Target, a Dabb family protein from Kiritimatiellota: MIKHIVIWTMKEEATLEQKTEMKNRLEALDGKVSELRKIEVGIDDDSGTISLTSEFDSIDDLNAYQEHPDHQAVVGLVRTLVCSRIACDYTA

Starting binder, a 120-residue nanobody (VHH): QVKLQQSGGGLVQPGGSLRLSCAASESSLSIKYMGWYRQAPGNQRELVATISRSGIIYYADSVKGRFTISRDNAKNTVYLQMNNLEPGDTAVYYCNLELKVSRRGSLFYWGQGTQVTVSS

The target site has a helical part, running from Glu67 to Thr80, and a strand, running from Cys83 to Ala87. The binder meets the helical part mainly through CDR1, CDR2 and framework residues, while its CDR3 pairs with the strand through backbone hydrogen bonds. Numbering is sequential along each chain and follows no antibody scheme.

All structures and binding outcomes here come from computational prediction, not from experiment. Each design is built on and compared with the reference, the best design so far, which is initially the starting binder.

## Design 1

Tyr58Ile + Ser106Gln + Phe108Ala is predicted to diminish binding sharply. In the reference, CDR2 Tyr58 lies against target Pro69, Gln72 and Ala73, while CDR3 Phe108 covers target Arg79 and Val82 through Arg85. The backbone of binder Ser106 also bonds to Arg85. The variant cannot be placed reliably, plausibly because two broad aromatic contacts disappear together.

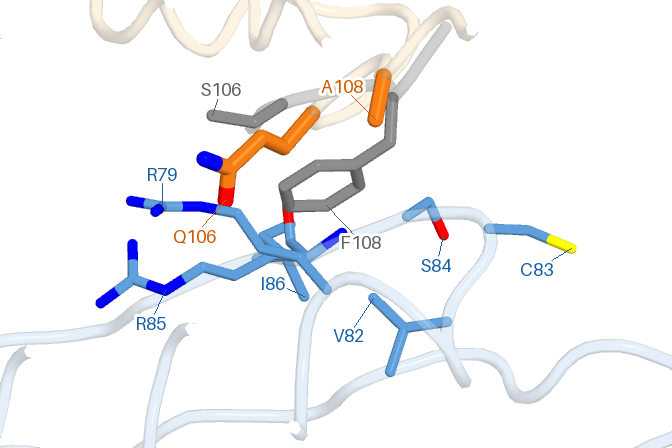
Ser106Gln and Phe108Ala overlaid on the reference pose near target Arg79 and Val82 through Ile86, with old side chains gray, new ones orange and target residues blue. The close-ups each come from a single predicted structure, whose polar contacts are dashed; the text follows the consensus of the predictions, so the two can differ.

## Design 2

Arg104Ile + Phe108Val underperforms by a wide margin in silico. Both CDR3 positions keep their backbone hydrogen bonds, to target Ala87 and Cys83 respectively. Ile104 trades a salt bridge to target Asp89 and packing against Ala87 for contact with Ile86, while Val108 loses the ring's packing. Backbone pairing alone appears insufficient.

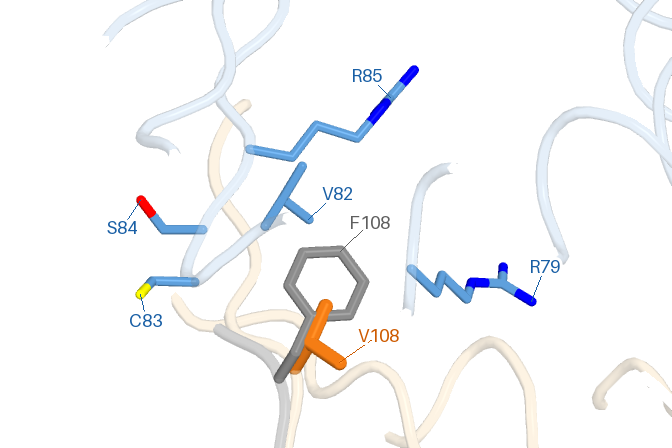
Phe108Val beside target Arg79 and Val82 through Arg85.

## Design 3

Tyr33Phe + Tyr58His + Phe108Arg strongly diminishes predicted binding, and no dependable pose emerges. CDR1 Tyr33, which rests against target Arg79, loses its hydroxyl, and position 58 gets a smaller, more polar ring. Arg108 would bring positive charge near target Arg79 and Arg85, a possible source of repulsion.

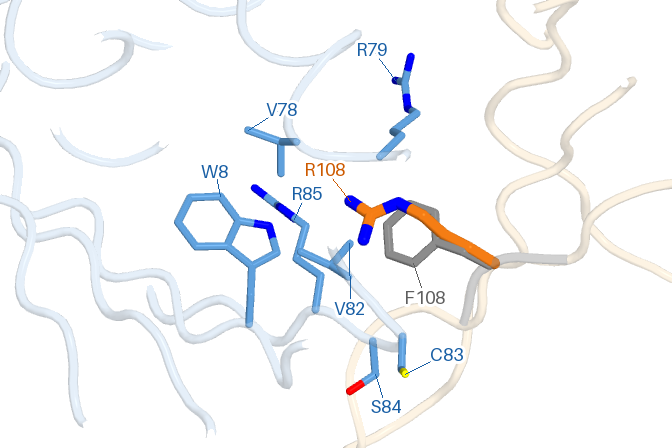
Phe108Arg overlaid on the reference pose near target Arg79, Val82, Cys83 and Arg85.

## Design 4

Glu98Asp underperforms in silico. The shorter CDR3 acid still forms the salt bridge to target Arg79, but framework Tyr37 loses its hydrogen bond to the backbone of target Gly76. Reaching the arginine with a shorter side chain may shift the binder slightly.

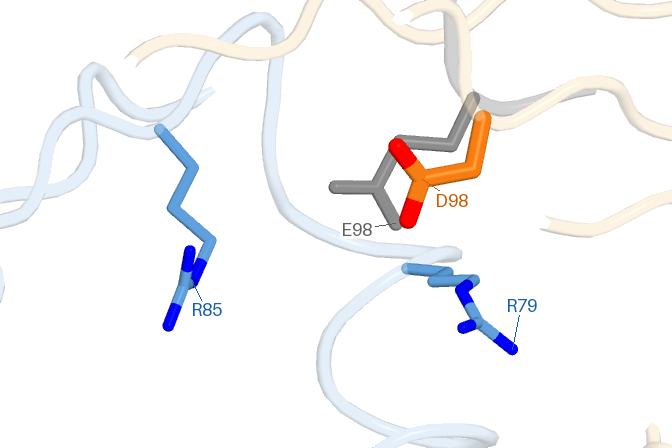
Glu98Asp with target Arg79 and Arg85.

## Design 5

Ile56Val leaves predicted binding essentially unchanged and is not retained. Valine touches target Glu67 as isoleucine does, so the extra carbon at this CDR2 position seems to contribute little.

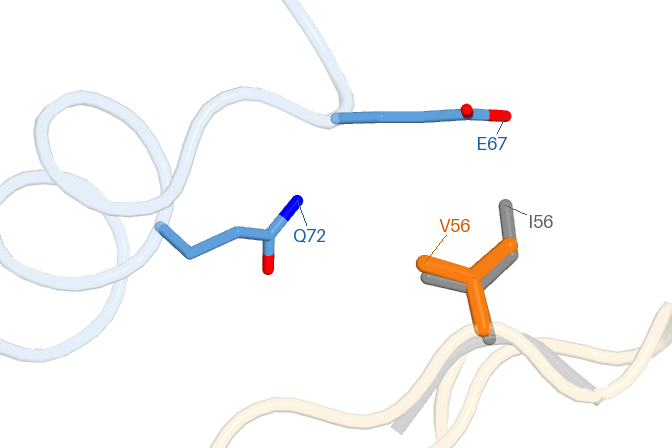
Ile56Val with target Glu67 and Gln72.

## Design 6

For Tyr58Asn + Gly105Trp, the prediction is greatly diminished binding, with no trustworthy placement. Asparagine offers little nonpolar surface for target Pro69 and Ala73. In CDR3, a bulky tryptophan replaces a glycine that only grazes target Arg85 and Ile86. Either lost packing or crowding could be responsible.

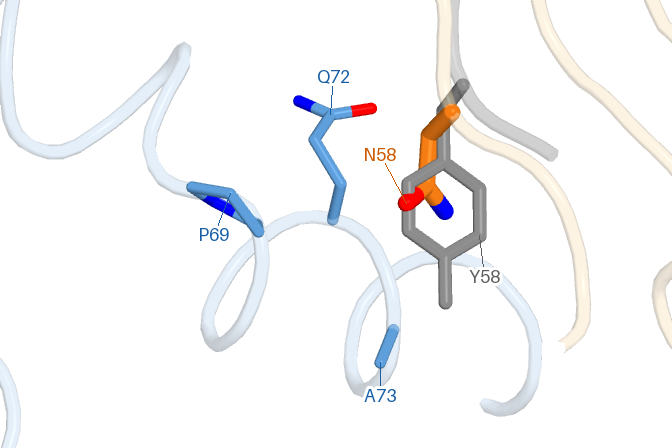
Tyr58Asn with target Pro69, Gln72 and Ala73.

## Design 7

Lys32Pro + Tyr58Val + Phe108Gly heavily underperforms in silico, and its binding mode is unresolved. Removing CDR1 Lys32 should relieve a like-charge approach to target Arg85. Any benefit is presumably outweighed by the loss of both aromatic rings or by proline's constraint on the loop.

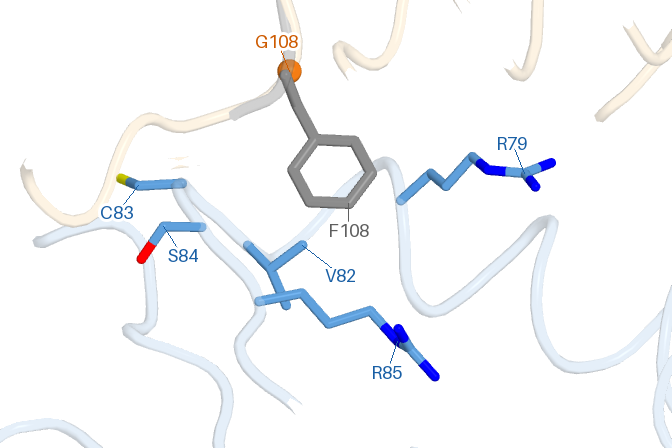
Phe108Gly overlaid on the reference pose near target Arg79 and Val82 through Arg85.

## Design 8

Thr50Gln + Tyr58Pro + Leu107Trp is predicted to diminish binding severely. CDR2 Thr50, which skims target Gln72 and Arg79, and CDR3 Leu107, which lies against target Ser84, both grow larger. Proline removes the ring at 58 and may distort the binder's strand. Without a reliable pose, the cause remains open.

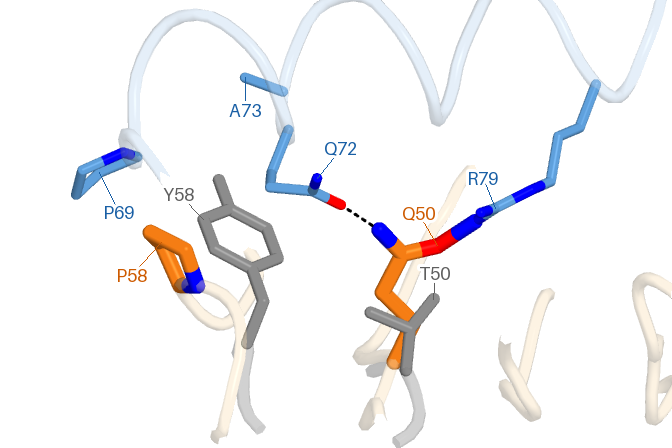
Tyr58Pro and Thr50Gln with target Pro69, Gln72, Ala73 and Arg79.

## Design 9

Thr50Tyr + Arg104Lys + Phe108Trp also underperforms greatly in silico and yields no credible pose. Position 104 stays positive and 108 stays aromatic, so preserving chemical class is not enough here. The larger rings at 50 and 108 may overcrowd the area around target Arg79.

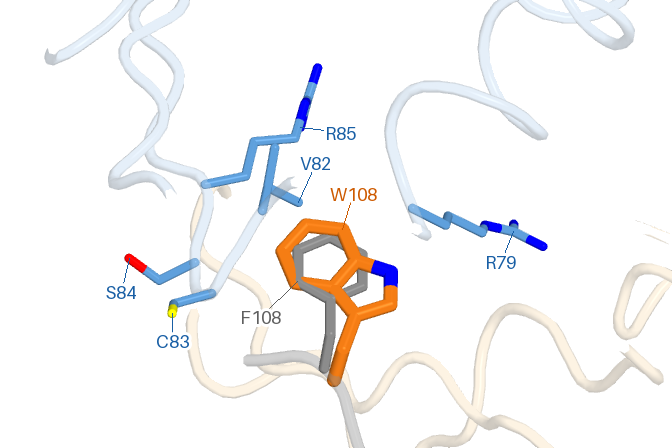
Phe108Trp with target Arg79 and Val82 through Arg85.

## Design 10

Asn96Glu + Glu98Asp diminishes predicted binding. Like the asparagine before it, CDR3 Glu96 only brushes target Arg79, while Asp98 keeps the salt bridge. Binder Lys32 no longer sits close to target Arg85, but the Tyr37 bond to target Gly76 disappears, as in design 4. The added acid provides no evident rescue.

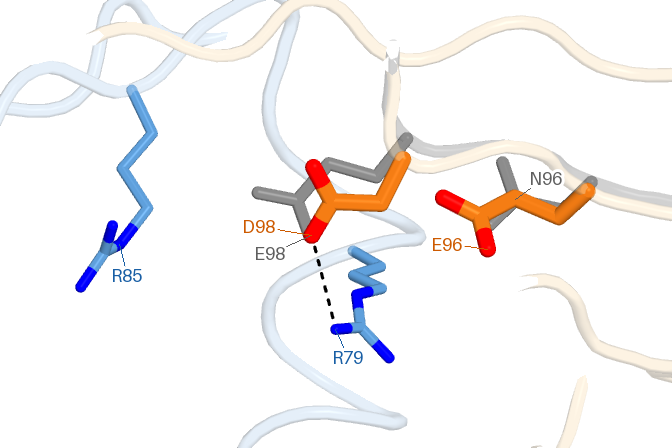
Glu98Asp and Asn96Glu with target Arg79 and Arg85.

## Design 11

Leu107Thr performs on a par with the reference in silico and is not retained. Packing against target Ser84 gives way to a hydrogen bond with the backbone of Cys83. The exchange suggests that this position need not be hydrophobic.

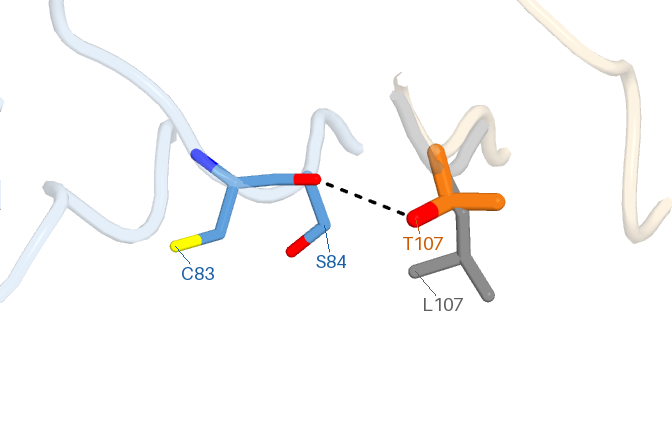
Leu107Thr with target Cys83 and Ser84.

## Design 12

Tyr33Met + Thr50Ser + Ser106Asn is predicted to diminish binding. Met33 makes only glancing contact with target Arg79 and Gln72, Ser50 merely skims Gln72, and Asn106 preserves the backbone bond to target Arg85. Binder Asn96 and Trp110 gain contact with Arg79, but this apparently fails to offset the lost Tyr33 packing and another loss of the Tyr37 bond to target Gly76.

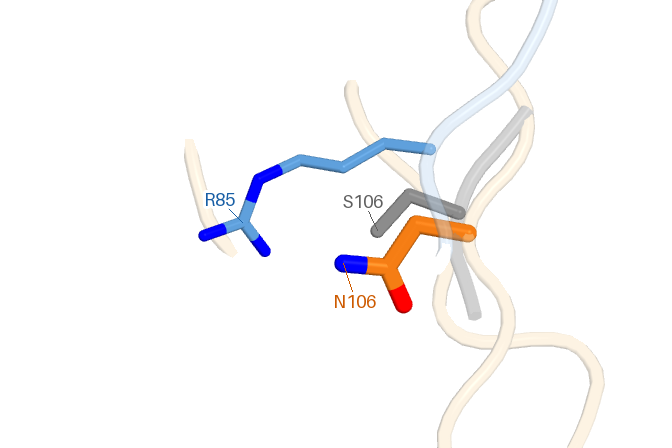
Ser106Asn with target Arg85.

## Design 13

Ile56Val + Arg104Thr + Gly105Leu outperforms the reference in silico, and all three replacements carry forward. Val56 still touches target Glu67. Thr104 keeps the backbone bond to target Ala87 but gives up the Asp89 salt bridge, which is thus dispensable in this combination. Leu105 adds hydrophobic contact with target Ile86, where glycine offered almost none. Since Ile56Val alone is neutral, the CDR3 pair is the likelier source of the gain.

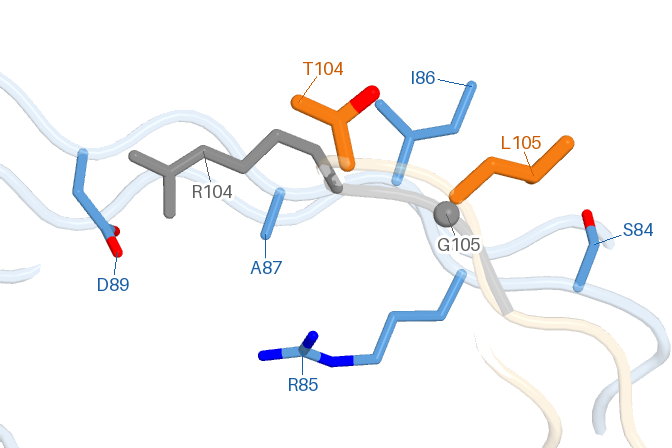
Arg104Thr and Gly105Leu with target Ser84 through Ala87 and Asp89.

## Design 14

Tyr58Gly + Thr104Ile + Phe108Ile markedly diminishes predicted binding. Gly58 has no persistent contact with the target, and Ile108 keeps its backbone bond to target Cys83 but covers only Val82 and Cys83. Ile104 retains the bond to target Ala87 and adds contact with Ile86, apparently too little to make up for the two rings.

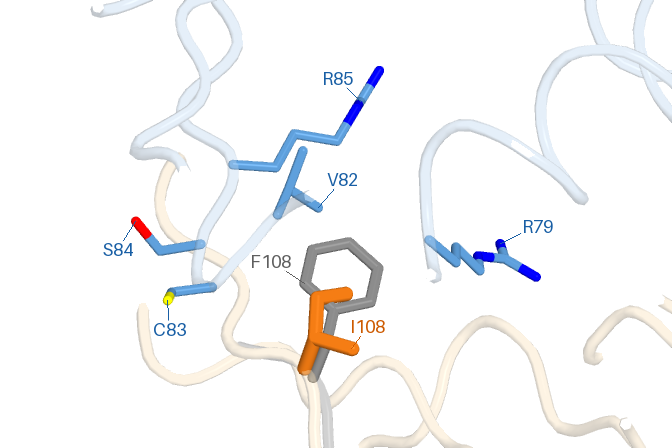
Phe108Ile with target Arg79 and Val82 through Arg85.

## Design 15

Thr50Asn + Tyr58Phe + Asn96Phe roughly matches the reference in silico and is not retained. Phe58 reproduces the contacts with target Pro69, Gln72 and Ala73, suggesting that the ring matters more than the hydroxyl.

Asn50 hydrogen-bonds to target Gln72 and Arg79, and binder Phe96 and Trp110 settle against Arg79. In exchange, binder Tyr33 and Glu98 lose their interactions with that arginine, and Phe108 loses its backbone bond to target Cys83. Gains and losses seem to cancel.

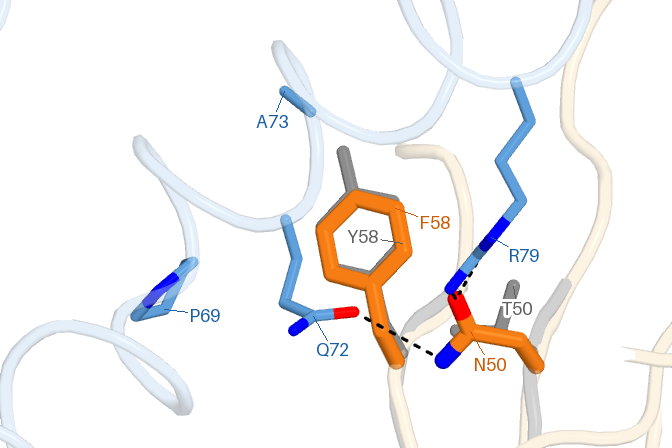
Tyr58Phe and Thr50Asn with target Pro69, Gln72, Ala73 and Arg79.

## Design 16

Arg103Gly is predicted to boost binding and joins the reference. Neither residue makes lasting contact with the target, so the effect is probably indirect. Neighboring Thr104 now lies against target Ala87, and a different hydrogen bond to the Ala87 backbone replaces its backbone-to-backbone one. Glycine's flexibility may let CDR3 settle more closely.

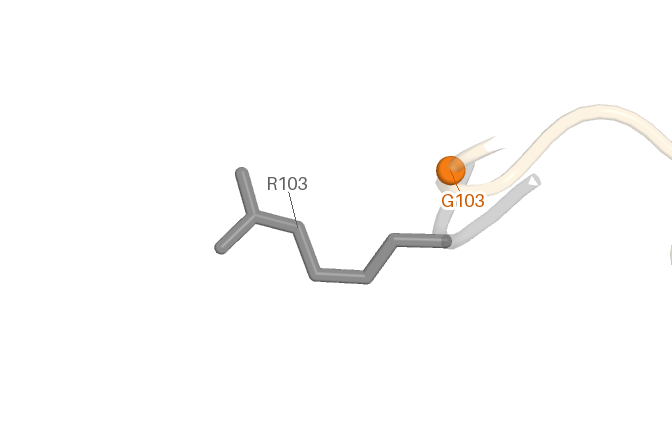
Arg103Gly, with no target residue near enough to show.

## Design 17

Leu29Phe underperforms in silico. This CDR1 position stays clear of the target in both forms, yet binder Thr104 reverts to its earlier backbone-to-backbone bond with target Ala87. The larger ring might disturb the binder's own loop packing, but the contacts give no clear explanation.

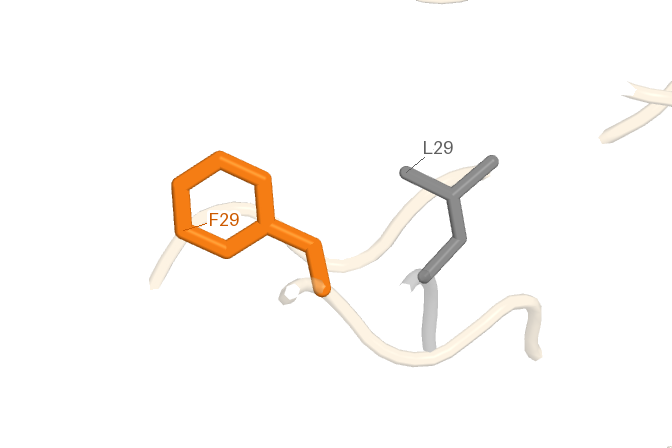
Leu29Phe, with no target residue near enough to show.

## Design 18

Asn96Met + Leu107Lys is predicted to boost binding, and both replacements are retained. Met96 rests against target Arg79, which asparagine only brushed, and unlike Phe96 in design 15 it coexists with the Tyr33 and Glu98 contacts. Lys107 gives up packing against target Ser84 and only grazes it and Cys83. The flexible, nonpolar methionine is the more plausible contributor, although neither replacement is tested alone.

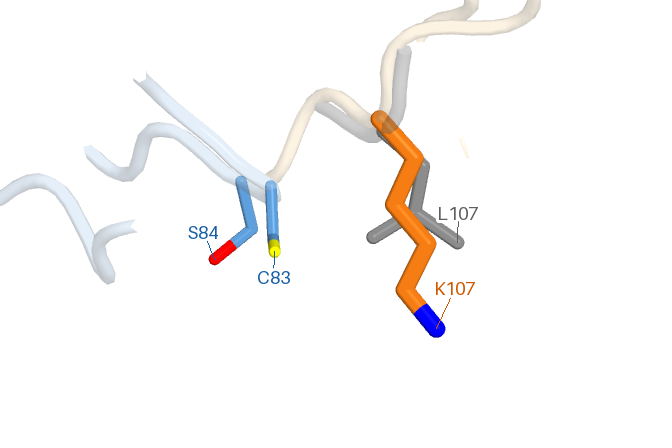
Leu107Lys with target Cys83 and Ser84.

## Final design

Design 18 is the best overall and far outperforms the starting binder in silico, with a confidently predicted interface. It carries Ile56Val + Asn96Met + Arg103Gly + Arg104Thr + Gly105Leu + Leu107Lys.

Final sequence: QVKLQQSGGGLVQPGGSLRLSCAASESSLSIKYMGWYRQAPGNQRELVATISRSGVIYYADSVKGRFTISRDNAKNTVYLQMNNLEPGDTAVYYCMLELKVSGTLSKFYWGQGTQVTVSS

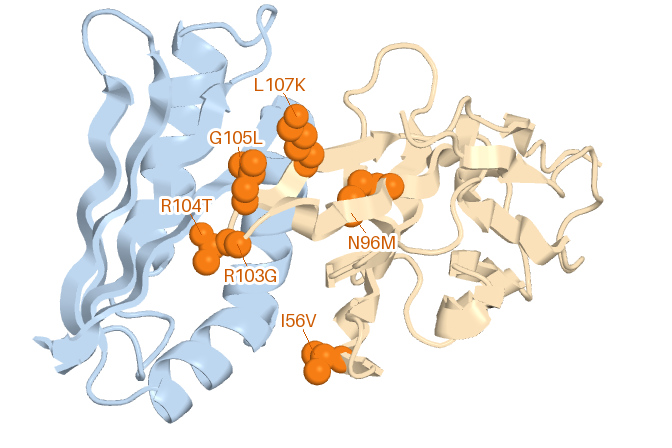
The final complex, with the target pale blue, the binder pale orange and side chains that differ from the start as orange spheres.

## What the target wants

The predictions favor aromatic rings at two binder positions: tyrosine or phenylalanine at 58, over target Pro69, Gln72 and Ala73, and phenylalanine at 108, between target Arg79 and the strand. Every design that replaces Phe108, or puts anything but phenylalanine in place of Tyr58, underperforms greatly, although each also carries other replacements.

Around target Arg79, they favor packing from binder Tyr33 and Met96 together with a salt bridge from Glu98. Framework Tyr37, Leu47 and Trp110 cover target Gly76 and Thr80, and loss of the Tyr37 hydrogen bond consistently accompanies weaker predicted binding.

Along the strand, the favored CDR3 combines flexible Gly103, Thr104 against target Ala87, hydrophobic Leu105 against target Ile86, and a backbone bond from position 106 to target Arg85. Binder position 56 accepts isoleucine or valine, and 107 tolerates polar side chains.

The predictions argue against shortening Glu98 to aspartate and enlarging Leu29 to phenylalanine, each unfavorable on its own. Tryptophan at 105, 107 or 108 and large residues at 50 also warrant caution, though they appear only in combinations.